# Varying a nanobody against a bacterial dUTPase

A histidine on a helix stands out in a site made mostly of strands and loops. It belongs to the target, deoxyuridine 5'-triphosphate nucleotidohydrolase (dUTPase) from Rhizobium rhizogenes, and the binder is a 123-residue nanobody. None of these designs has been made or tested; all structures and outcomes are predictions.

Target sequence: MTIHTDTRPTLNLIRLAHGRGLDLPAYETKGAAGMDLRAAIEDGTTLTLAPGKRALVPSGFIFEIPEGFEAQIRPRSGLAFKNGITCLNSPGTVDSDYRGEVKVLLINHGDEPFEITRGMRIAQVVIAPVTQVRVAEITEVSDTARGAGGFGSTGV

Starting nanobody: EVQLVESGGGVVQPGRSLRLSCAASGFTFSEATMHWVRQAPGKGLEWIGNIYSDGVTIYNPSLKSLVTISRDDSTNTLYLQMNSLRAEDTAIYYCAREAIYFTGDNPSLFDYWGKGTLVTVSS

Modelled complex:
């Protein structure tokens, strides 16, 4: 007999009126890192996103992100590969104290107009832990084997 | 045609309260996210807060203790209650409708504005 406990933090959502009837974000598979976000535009409306243009599209939800986490708004790989649609500010960071509607900033890097309709999956959201640091200004750094060797430095 | 008409401004003494109204027409008010914004003489626009269609409000942290935003969807009216007014609250107060979405290189979060109502806090 296997007992399963769920220790995952909770993402609380407020559904806004224009999000009525849209599915809640959910993980589609056991191994999914993100949940789909859907366009919460008016039913029967088509938003045409011309090549090189951008649009800010509502998700229909306010996220109450647990303290110590962020939401990252990322492109869907299928839209990026097939249509050249990405998130202009990817990953779009949503802070745990942000209380506004989550919106998706899309840009069309493709060659063709892209049509967005209500309920279309336009982005994914990843909930990730966040580390805040104390910032200290110093005048000398410690030595390391790498030193200032970055950008593929080899055998020097 | 979308119209937003603010009212309730005027001269008020410091320490008093004032309630502004914004009458909305030409759209489904009950589904819209609405905002209050003010502009003091010689200053830029200052966001006061918003109210979502379900009544959830978000406020500018510097004004949160002084203001309350409400809506009456039965009369298509947005309200701003201001308390303990100070001379620095003298401004033109605007209501604005949040755009559902927007495209192009001229991003604006608000697609319609009222003409504003002047509040003067003076003894």
């Amino acid at each position: 007999m296997t007992i399963h406990t769920d220790t995952r933090p909770t993402l609380n959502l407020i559904r806004l009126a224009h999000g009525r009837g849209l599915d809640l974000p959910a993980y589609e598979t056991k191994g999914a890192a993100g949940m789909d976000l859907r366009a919460a535009i008016e039913d029967g409306t088509t938003l045409t996103l011309a090549p090189g243009k951008r649009a800010l599209v509502p998700s229909g939800f306010i996220f109450e992100i647990p303290e110590g986490f962020e939401a990252q708004i990322r492109p869907r790989s299928g839209l990026a590969f097939k249509n050249g649609i990405t998130c202009l500010n990817s990953p779009g960071t949503v802070d745990s104290d942000y209380r506004g509607e989550v919106k998706v900033l899309l840009i069309n890097h493709g060659d063709e107009p892209f049509e967005i309709t209500r309920g279309m999956r336009i982005a994914q959201v990843v909930i990730a832990p966040v580390t805040q640091v104390r910032v200290a200004e110093i005048t000398e750094v410690s030595d390391t084997a790498r030193g200032a060797g970055g950008f593929g430095s080899t055998g020097v | 045609e979308v119209q937003l008409v603010e009212s309730g401004g005027g001269v008020v003494q410091p320490g008093r309260s004032l309630r502004l109204s914004c009458a909305a027409s030409g759209f489904t008010f009950s589904e819209a996210t609405m905002h209050w914004v003010r502009q003091a003489p010689g200053k830029g626009l200052e966001w006061i807060g918003n109210i979502y269609s379900d009544g959830v409000t978000i406020y500018n942290p510097s004004l949160k203790s002084l203001v309350t935003i409400s809506r009456d969807d039965s009369t298509n009216t947005l309200y701003l209650q201001m308390n303990s007014l100070r001379a620095e609250d003298t401004a033109i107060y605007y209501c604005a409708r949040e755009a559902i979405y927007f495209t192009g290189d001229n991003p604006s979060l608000f697609d319609y504005w009222g003409k504003g109502t002047l509040v003067t806090v003076s003894s």

Numbering runs sequentially along each chain and follows no antibody scheme. Each round is compared with the parent sequence, the best design up to that point.

## Round 1

Would a variant with Ile58 to Glu and Gly104 to Ala outcompete the parent sequence?

No, it is predicted to lose. Neither design can be placed reliably on the target, so no contacts explain the effect of these CDR2 and CDR3 changes.

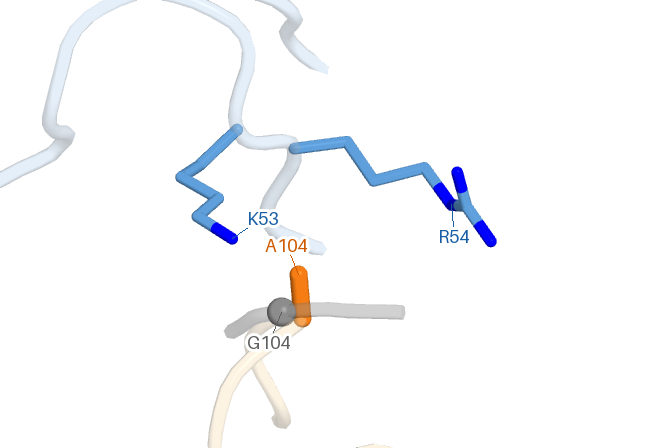
Gly104 to Ala near target Lys53 and Arg54, with the old residue gray, the new one orange and the target's residues blue. These views use one predicted model apiece and draw its polar contacts as dashes; the text goes by what most predictions agree on, which may be fewer bonds.

## Round 2

How does the nanobody bind with Tyr101 to Glu and Asp105 to Ser?

It is expected to bind more weakly. Its placement is uncertain with or without these CDR3 changes, and the start remains the parent sequence.

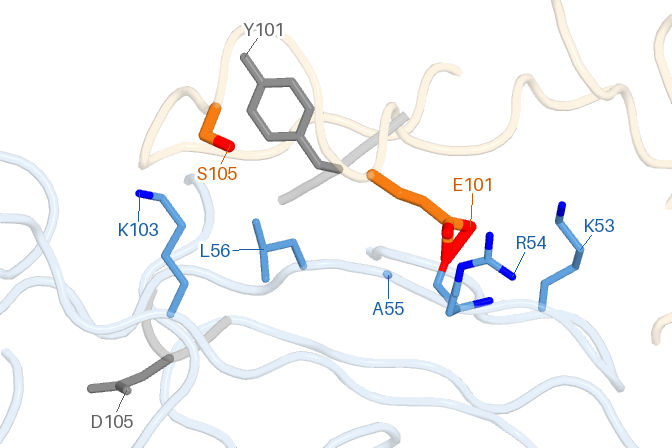
Tyr101 to Glu and Asp105 to Ser, the old binder laid onto the new pose, near target Lys53, Arg54 and Leu56.

## Round 3

Does Ile100 to Leu leave the target more firmly bound?

Yes, far more firmly in the prediction, and the change is kept. The nanobody now takes a definite position, with Leu100 in CDR3 against the target's His18, Ile41 and Pro58. Leucine branches farther from the backbone than the equally sized isoleucine, so shape probably makes the difference.

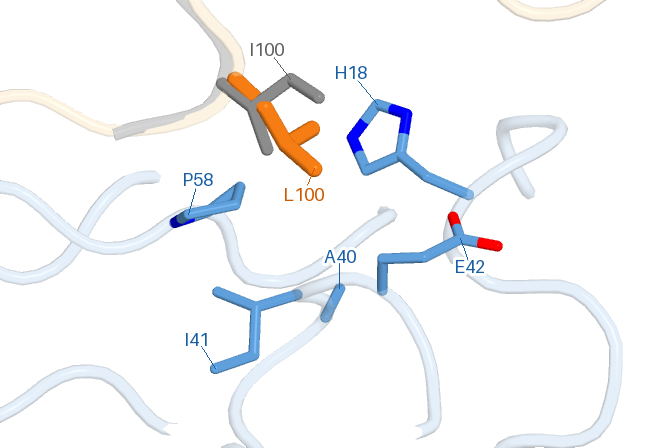
Ile100 to Leu, with target His18, Ile41 and Pro58.

## Round 4

Do Tyr101 to Asp and Asp105 to Met cost any binding?

Yes, the predicted loss is large. In the parent sequence, Tyr101 rests on target Leu47 and Asp105 forms a salt bridge with target Lys53. The variant has no reliable placement, and losing either the ring or the charge pair could be responsible.

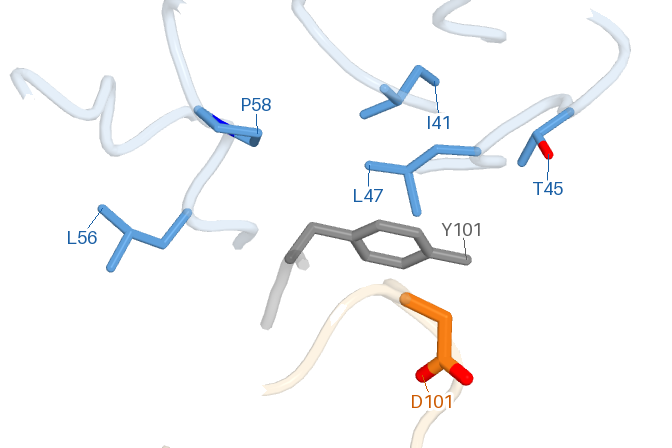
Tyr101 to Asp, laid onto the earlier pose, with target Ile41, Leu47 and Pro58.

## Round 5

What do Thr33 to Glu and Thr103 to Ser do to binding?

They severely impair modelled binding. Beforehand, Thr33 in CDR1 has no lasting contact, and Thr103 in CDR3 only grazes target Leu47, Arg54 and Ala55. Such faint contacts do not explain why the variant's position becomes uncertain.

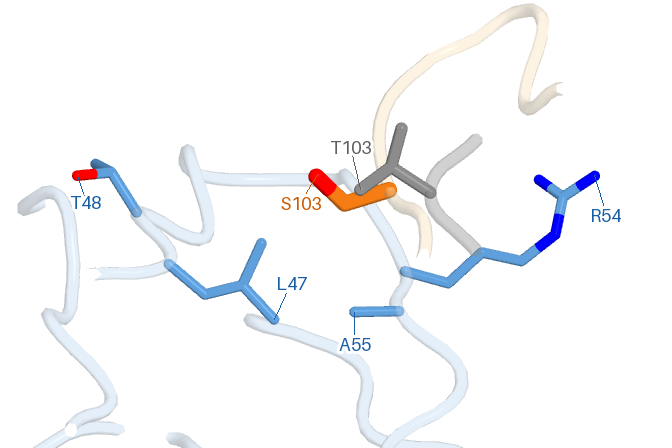
Thr103 to Ser, with target Leu47, Arg54 and Ala55.

## Round 6

Would Tyr52 to Gln with Thr103 to Ser beat the parent sequence?

No, it is expected to fall far behind. Tyr52 in CDR2 lies against target Leu16, Ile62, Gly100 and Glu101, and hydrogen bonds to the backbone of the last. The variant cannot be placed with confidence. Losing the broad ring is a plausible cause, although Ser103 may contribute.

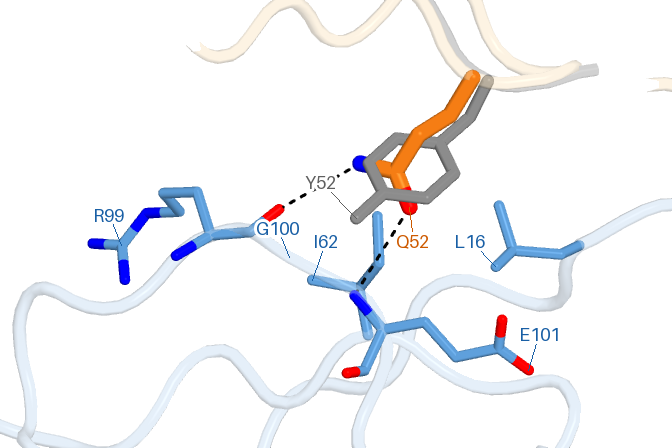
Tyr52 to Gln, with target Leu16, Ile62 and Glu101.

## Round 7

How does Ile58 to Glu alone compare with the parent sequence?

Its predicted binding is weaker. Ile58 leans on target Arg99; glutamate keeps that contact and reaches target Gly100, hydrogen bonding to its backbone. However, no salt bridge forms, and binder Ser53 stops packing against target Ala17. The new bond may not repay the cost of drawing a charge out of water.

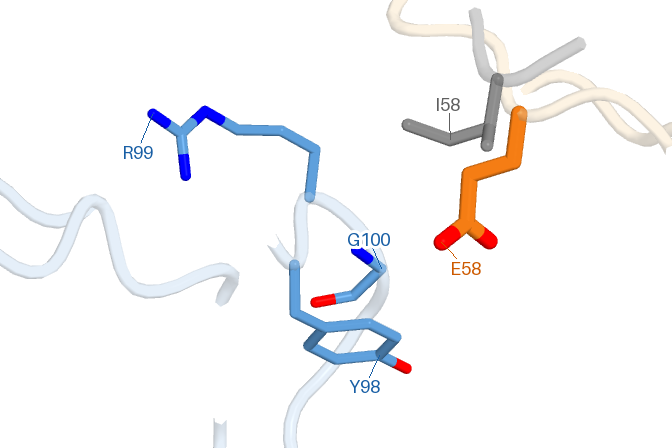
Ile58 to Glu, with target Tyr98, Arg99 and Gly100.

## Round 8

Is the target held more firmly after Phe102 to Arg?

Yes, the computed hold is firmer, and Arg102 is carried forward. Both versions of this CDR3 residue touch Leu56 on a target strand and hydrogen bond with it, backbone to backbone. The contacts leave the gain unexplained.

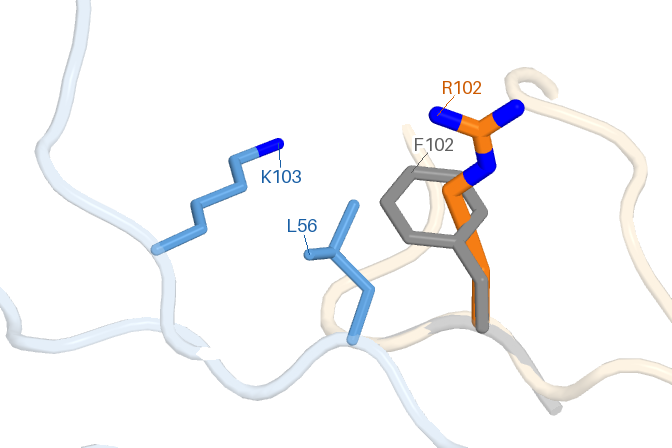
Phe102 to Arg, with target Leu56 and Lys103.

## Round 9

Is there a binding cost to Ser53 to Asp?

Yes, a heavy one is predicted. Ser53 in CDR2 touches target Ala17 and hydrogen bonds to its backbone. Aspartate retains this, adding contact with target Leu16 and hydrogen bonds to His18, while binder Asp54 leaves target Ile14. Crowding a new negative charge beside Asp54 may outweigh the added bonds.

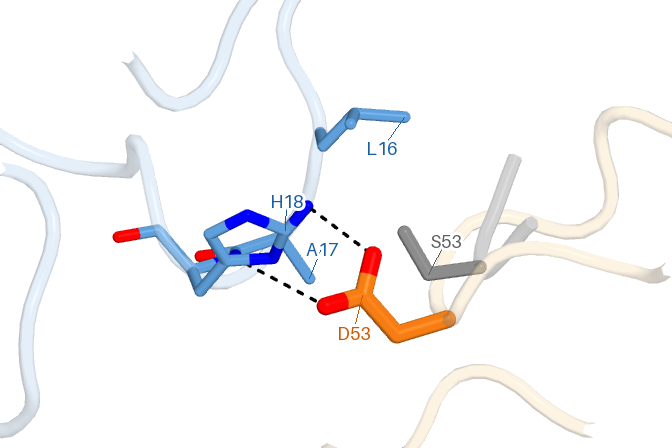
Ser53 to Asp, with target Leu16, Ala17 and His18.

## Round 10

What effect does Glu31 to Ile have?

Predicted binding is about the same, and Glu31 stays. Either residue at this CDR1 position touches target Ala17, but only glutamate pairs with target Arg20. That salt bridge seems to add little overall.

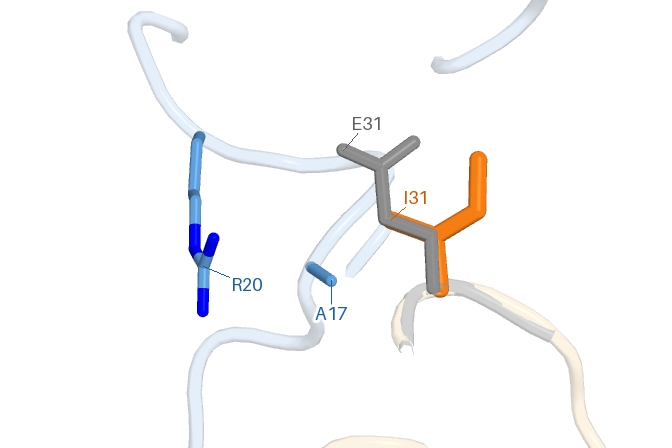
Glu31 to Ile, with target Ala17 and Arg20.

## Round 11

Would a Tyr101 to Phe variant win the target from the parent sequence?

No, it is predicted to lose. Phenylalanine keeps the contact with target Leu47 and also reaches Ile41. The tyrosine hydroxyl appears to matter, though no contact shows why.

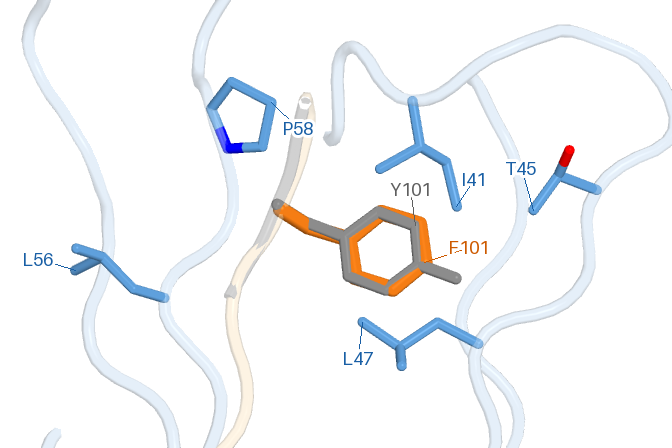
Tyr101 to Phe, with target Ile41, Thr45 and Leu47.

## Round 12

How does a variant with Glu31 to Asp and Arg102 to Tyr bind?

It binds more weakly in the prediction. Asp31 preserves the contact with target Ala17 and the salt bridge to Arg20, and Tyr102 preserves the interactions with target Leu56. Binder Tyr101, Thr103 and Asp105 even gain contacts with target Thr45, Leu47 and Arg54, respectively. None of this accounts for the loss, and neither change can be singled out.

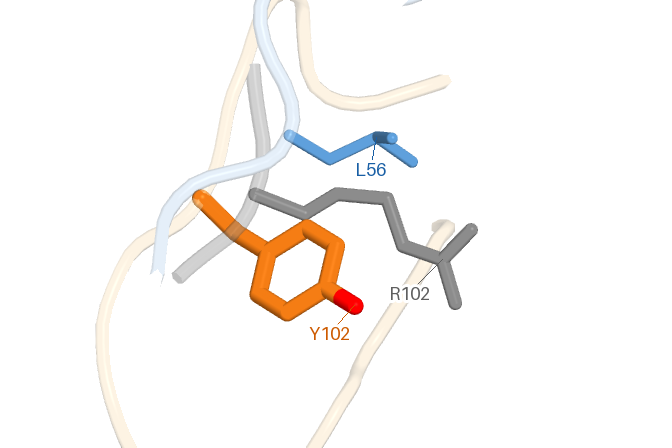
Arg102 to Tyr, with target Leu56.

## Round 13

Does Arg102 to His give a firmer grip on the target?

No, the modelled grip is far looser. Histidine packs and bonds with target Leu56 just as arginine does, so the contacts offer no reason. Arginine's positive charge or flexibility may be what counts.

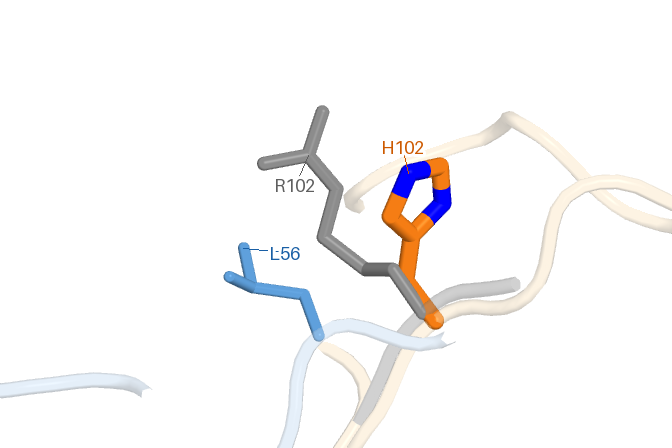
Arg102 to His, with target Leu56.

## Round 14

Does Leu100 to Tyr cost anything?

Yes, much of the predicted binding is lost. Leucine nestles among target His18, Ile41, Glu42 and Pro58, whereas tyrosine merely brushes Pro58. The ring is probably too bulky for a spot that distinguishes even leucine from isoleucine.

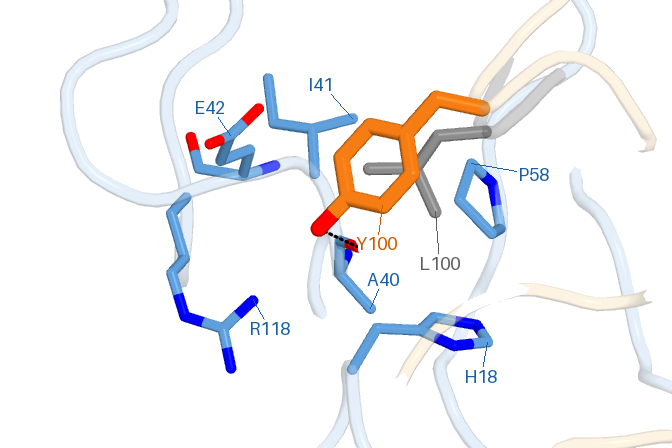
Leu100 to Tyr, with target His18, Ile41, Glu42 and Pro58.

## Round 15

What does Tyr52 to His do to binding?

It is expected to impair it greatly. Histidine still meets target Leu16 and Ile62 but loses Gly100 and Glu101, including the backbone hydrogen bond. Like glutamine, it is probably too short to span this patch as tyrosine does.

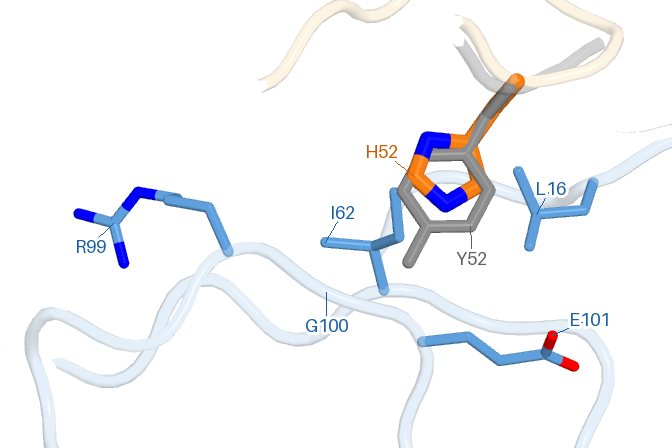
Tyr52 to His, with target Leu16, Ile62, Gly100 and Glu101.

## Round 16

Would Val56 to Ile with Arg102 to Glu outcompete the parent sequence?

No, it is predicted to lose by a wide margin. Residue 56 in CDR2 shifts from target Ile62 to Ile14, while Glu102 keeps only the backbone bond to target Leu56. Binder Ser53, Asp54 and Leu100 also lose their packing against target Ala17, Ile14 and His18, respectively. Either change might unsettle the wider interface.

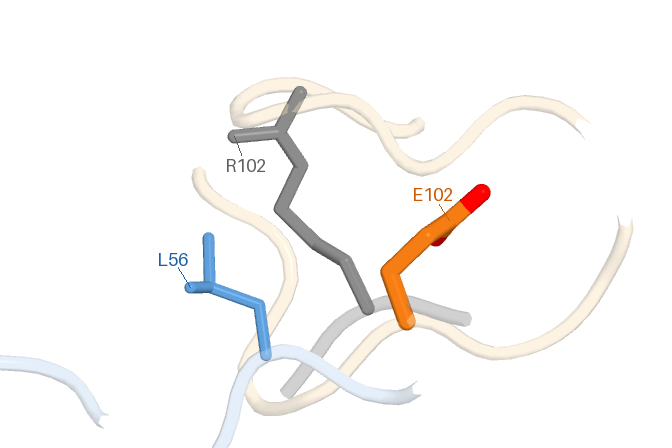
Arg102 to Glu, with target Leu56.

## Round 17

How does binding compare after Tyr101 to Lys?

It is computed to be far weaker. The ring that rests on target Leu47 is gone, and the nanobody's placement becomes uncertain. Together with the earlier glutamate and aspartate variants, each carrying a second change, this suggests that the hydrophobic patch tolerates charge poorly.

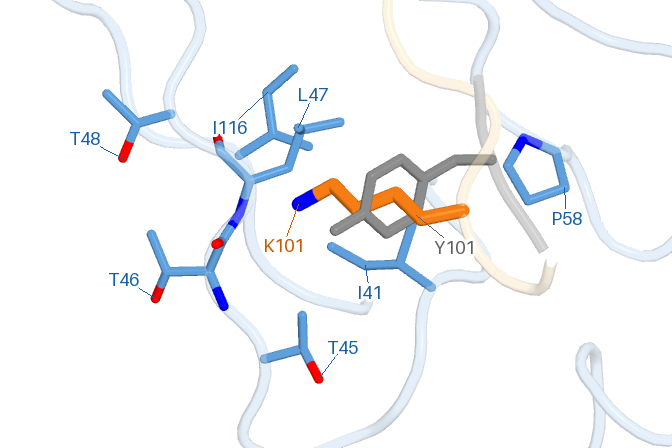
Tyr101 to Lys, laid onto the earlier pose, with target Ile41, Leu47 and Pro58.

## Round 18

Do Asp54 to Val and Gly104 to Asp leave the target more firmly bound?

Yes, firmer binding is predicted, and both are kept. Residue 54 in CDR2 trades target Ile14 for Leu16, a suitable neighbor for nonpolar valine. Asp104 retains glycine's backbone pairing with target Arg54, adds a salt bridge and further hydrogen bonding to it, and packs against both it and target Lys53. Either change, or both, could supply the gain.

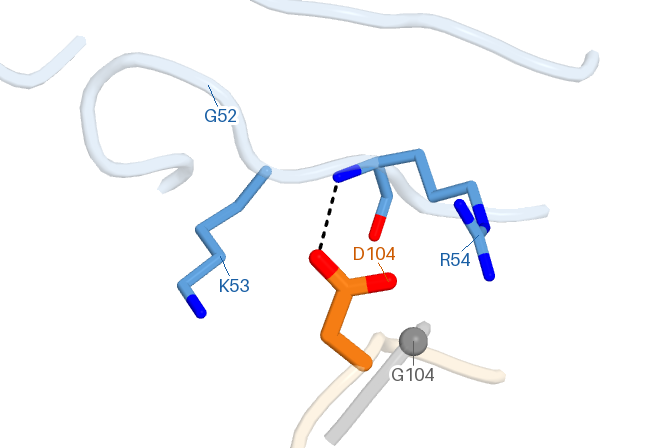
Gly104 to Asp, with target Gly52, Lys53 and Arg54.

## Which design ranks highest?

The round 18 variant does, combining Asp54 to Val, Ile100 to Leu, Phe102 to Arg and Gly104 to Asp. It is predicted to bind far better than the start, with a confidently modelled interface.

Its sequence: EVQLVESGGGVVQPGRSLRLSCAASGFTFSEATMHWVRQAPGKGLEWIGNIYSVGVTIYNPSLKSLVTISRDDSTNTLYLQMNSLRAEDTAIYYCAREALYRTDDNPSLFDYWGKGTLVTVSS

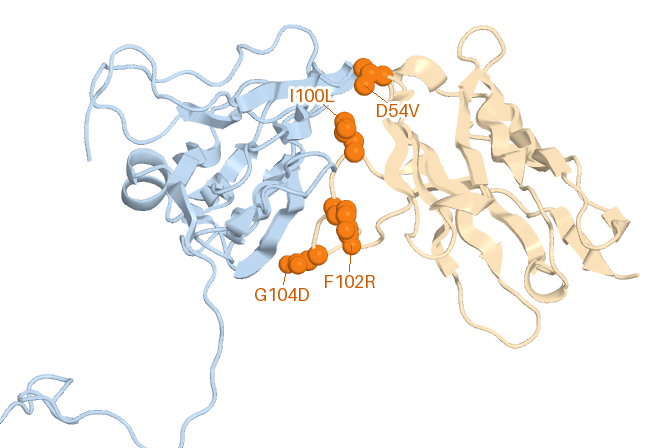
The whole final complex, with the target pale blue, the binder pale orange and side chains that differ from the start as orange spheres.

## What does this target want from a binder?

In CDR3, the predictions favor leucine at 100 against target His18, Ile41 and Pro58, and tyrosine at 101 against target Ile41 and Leu47. Binder positions 102 and 104 pair their backbones with a target strand at Leu56 and Arg54. Arginine is preferred at 102, for unclear reasons, and aspartate at 104 complements the charge of target Arg54, though it is assessed only alongside Val54.

In CDR2, they favor tyrosine at 52, reaching from target Leu16 and Ile62 to the Glu101 backbone, and a small, neutral serine at 53. The binder's nonpolar Val54, Val56 and Ile58 complete that face. Elsewhere, binder Glu98, which is never varied, forms a salt bridge with target Lys103 while lying near the like charge of target Glu101. Binder position 31 accepts either glutamate or isoleucine.

The predictions argue against acids at binder positions 53 and 58, shorter side chains at 52, isoleucine or tyrosine at 100, charge or a missing hydroxyl at 101, and rings in place of Arg102. Extra contacts alone are a poor guide, since several variants gain them and still rank lower.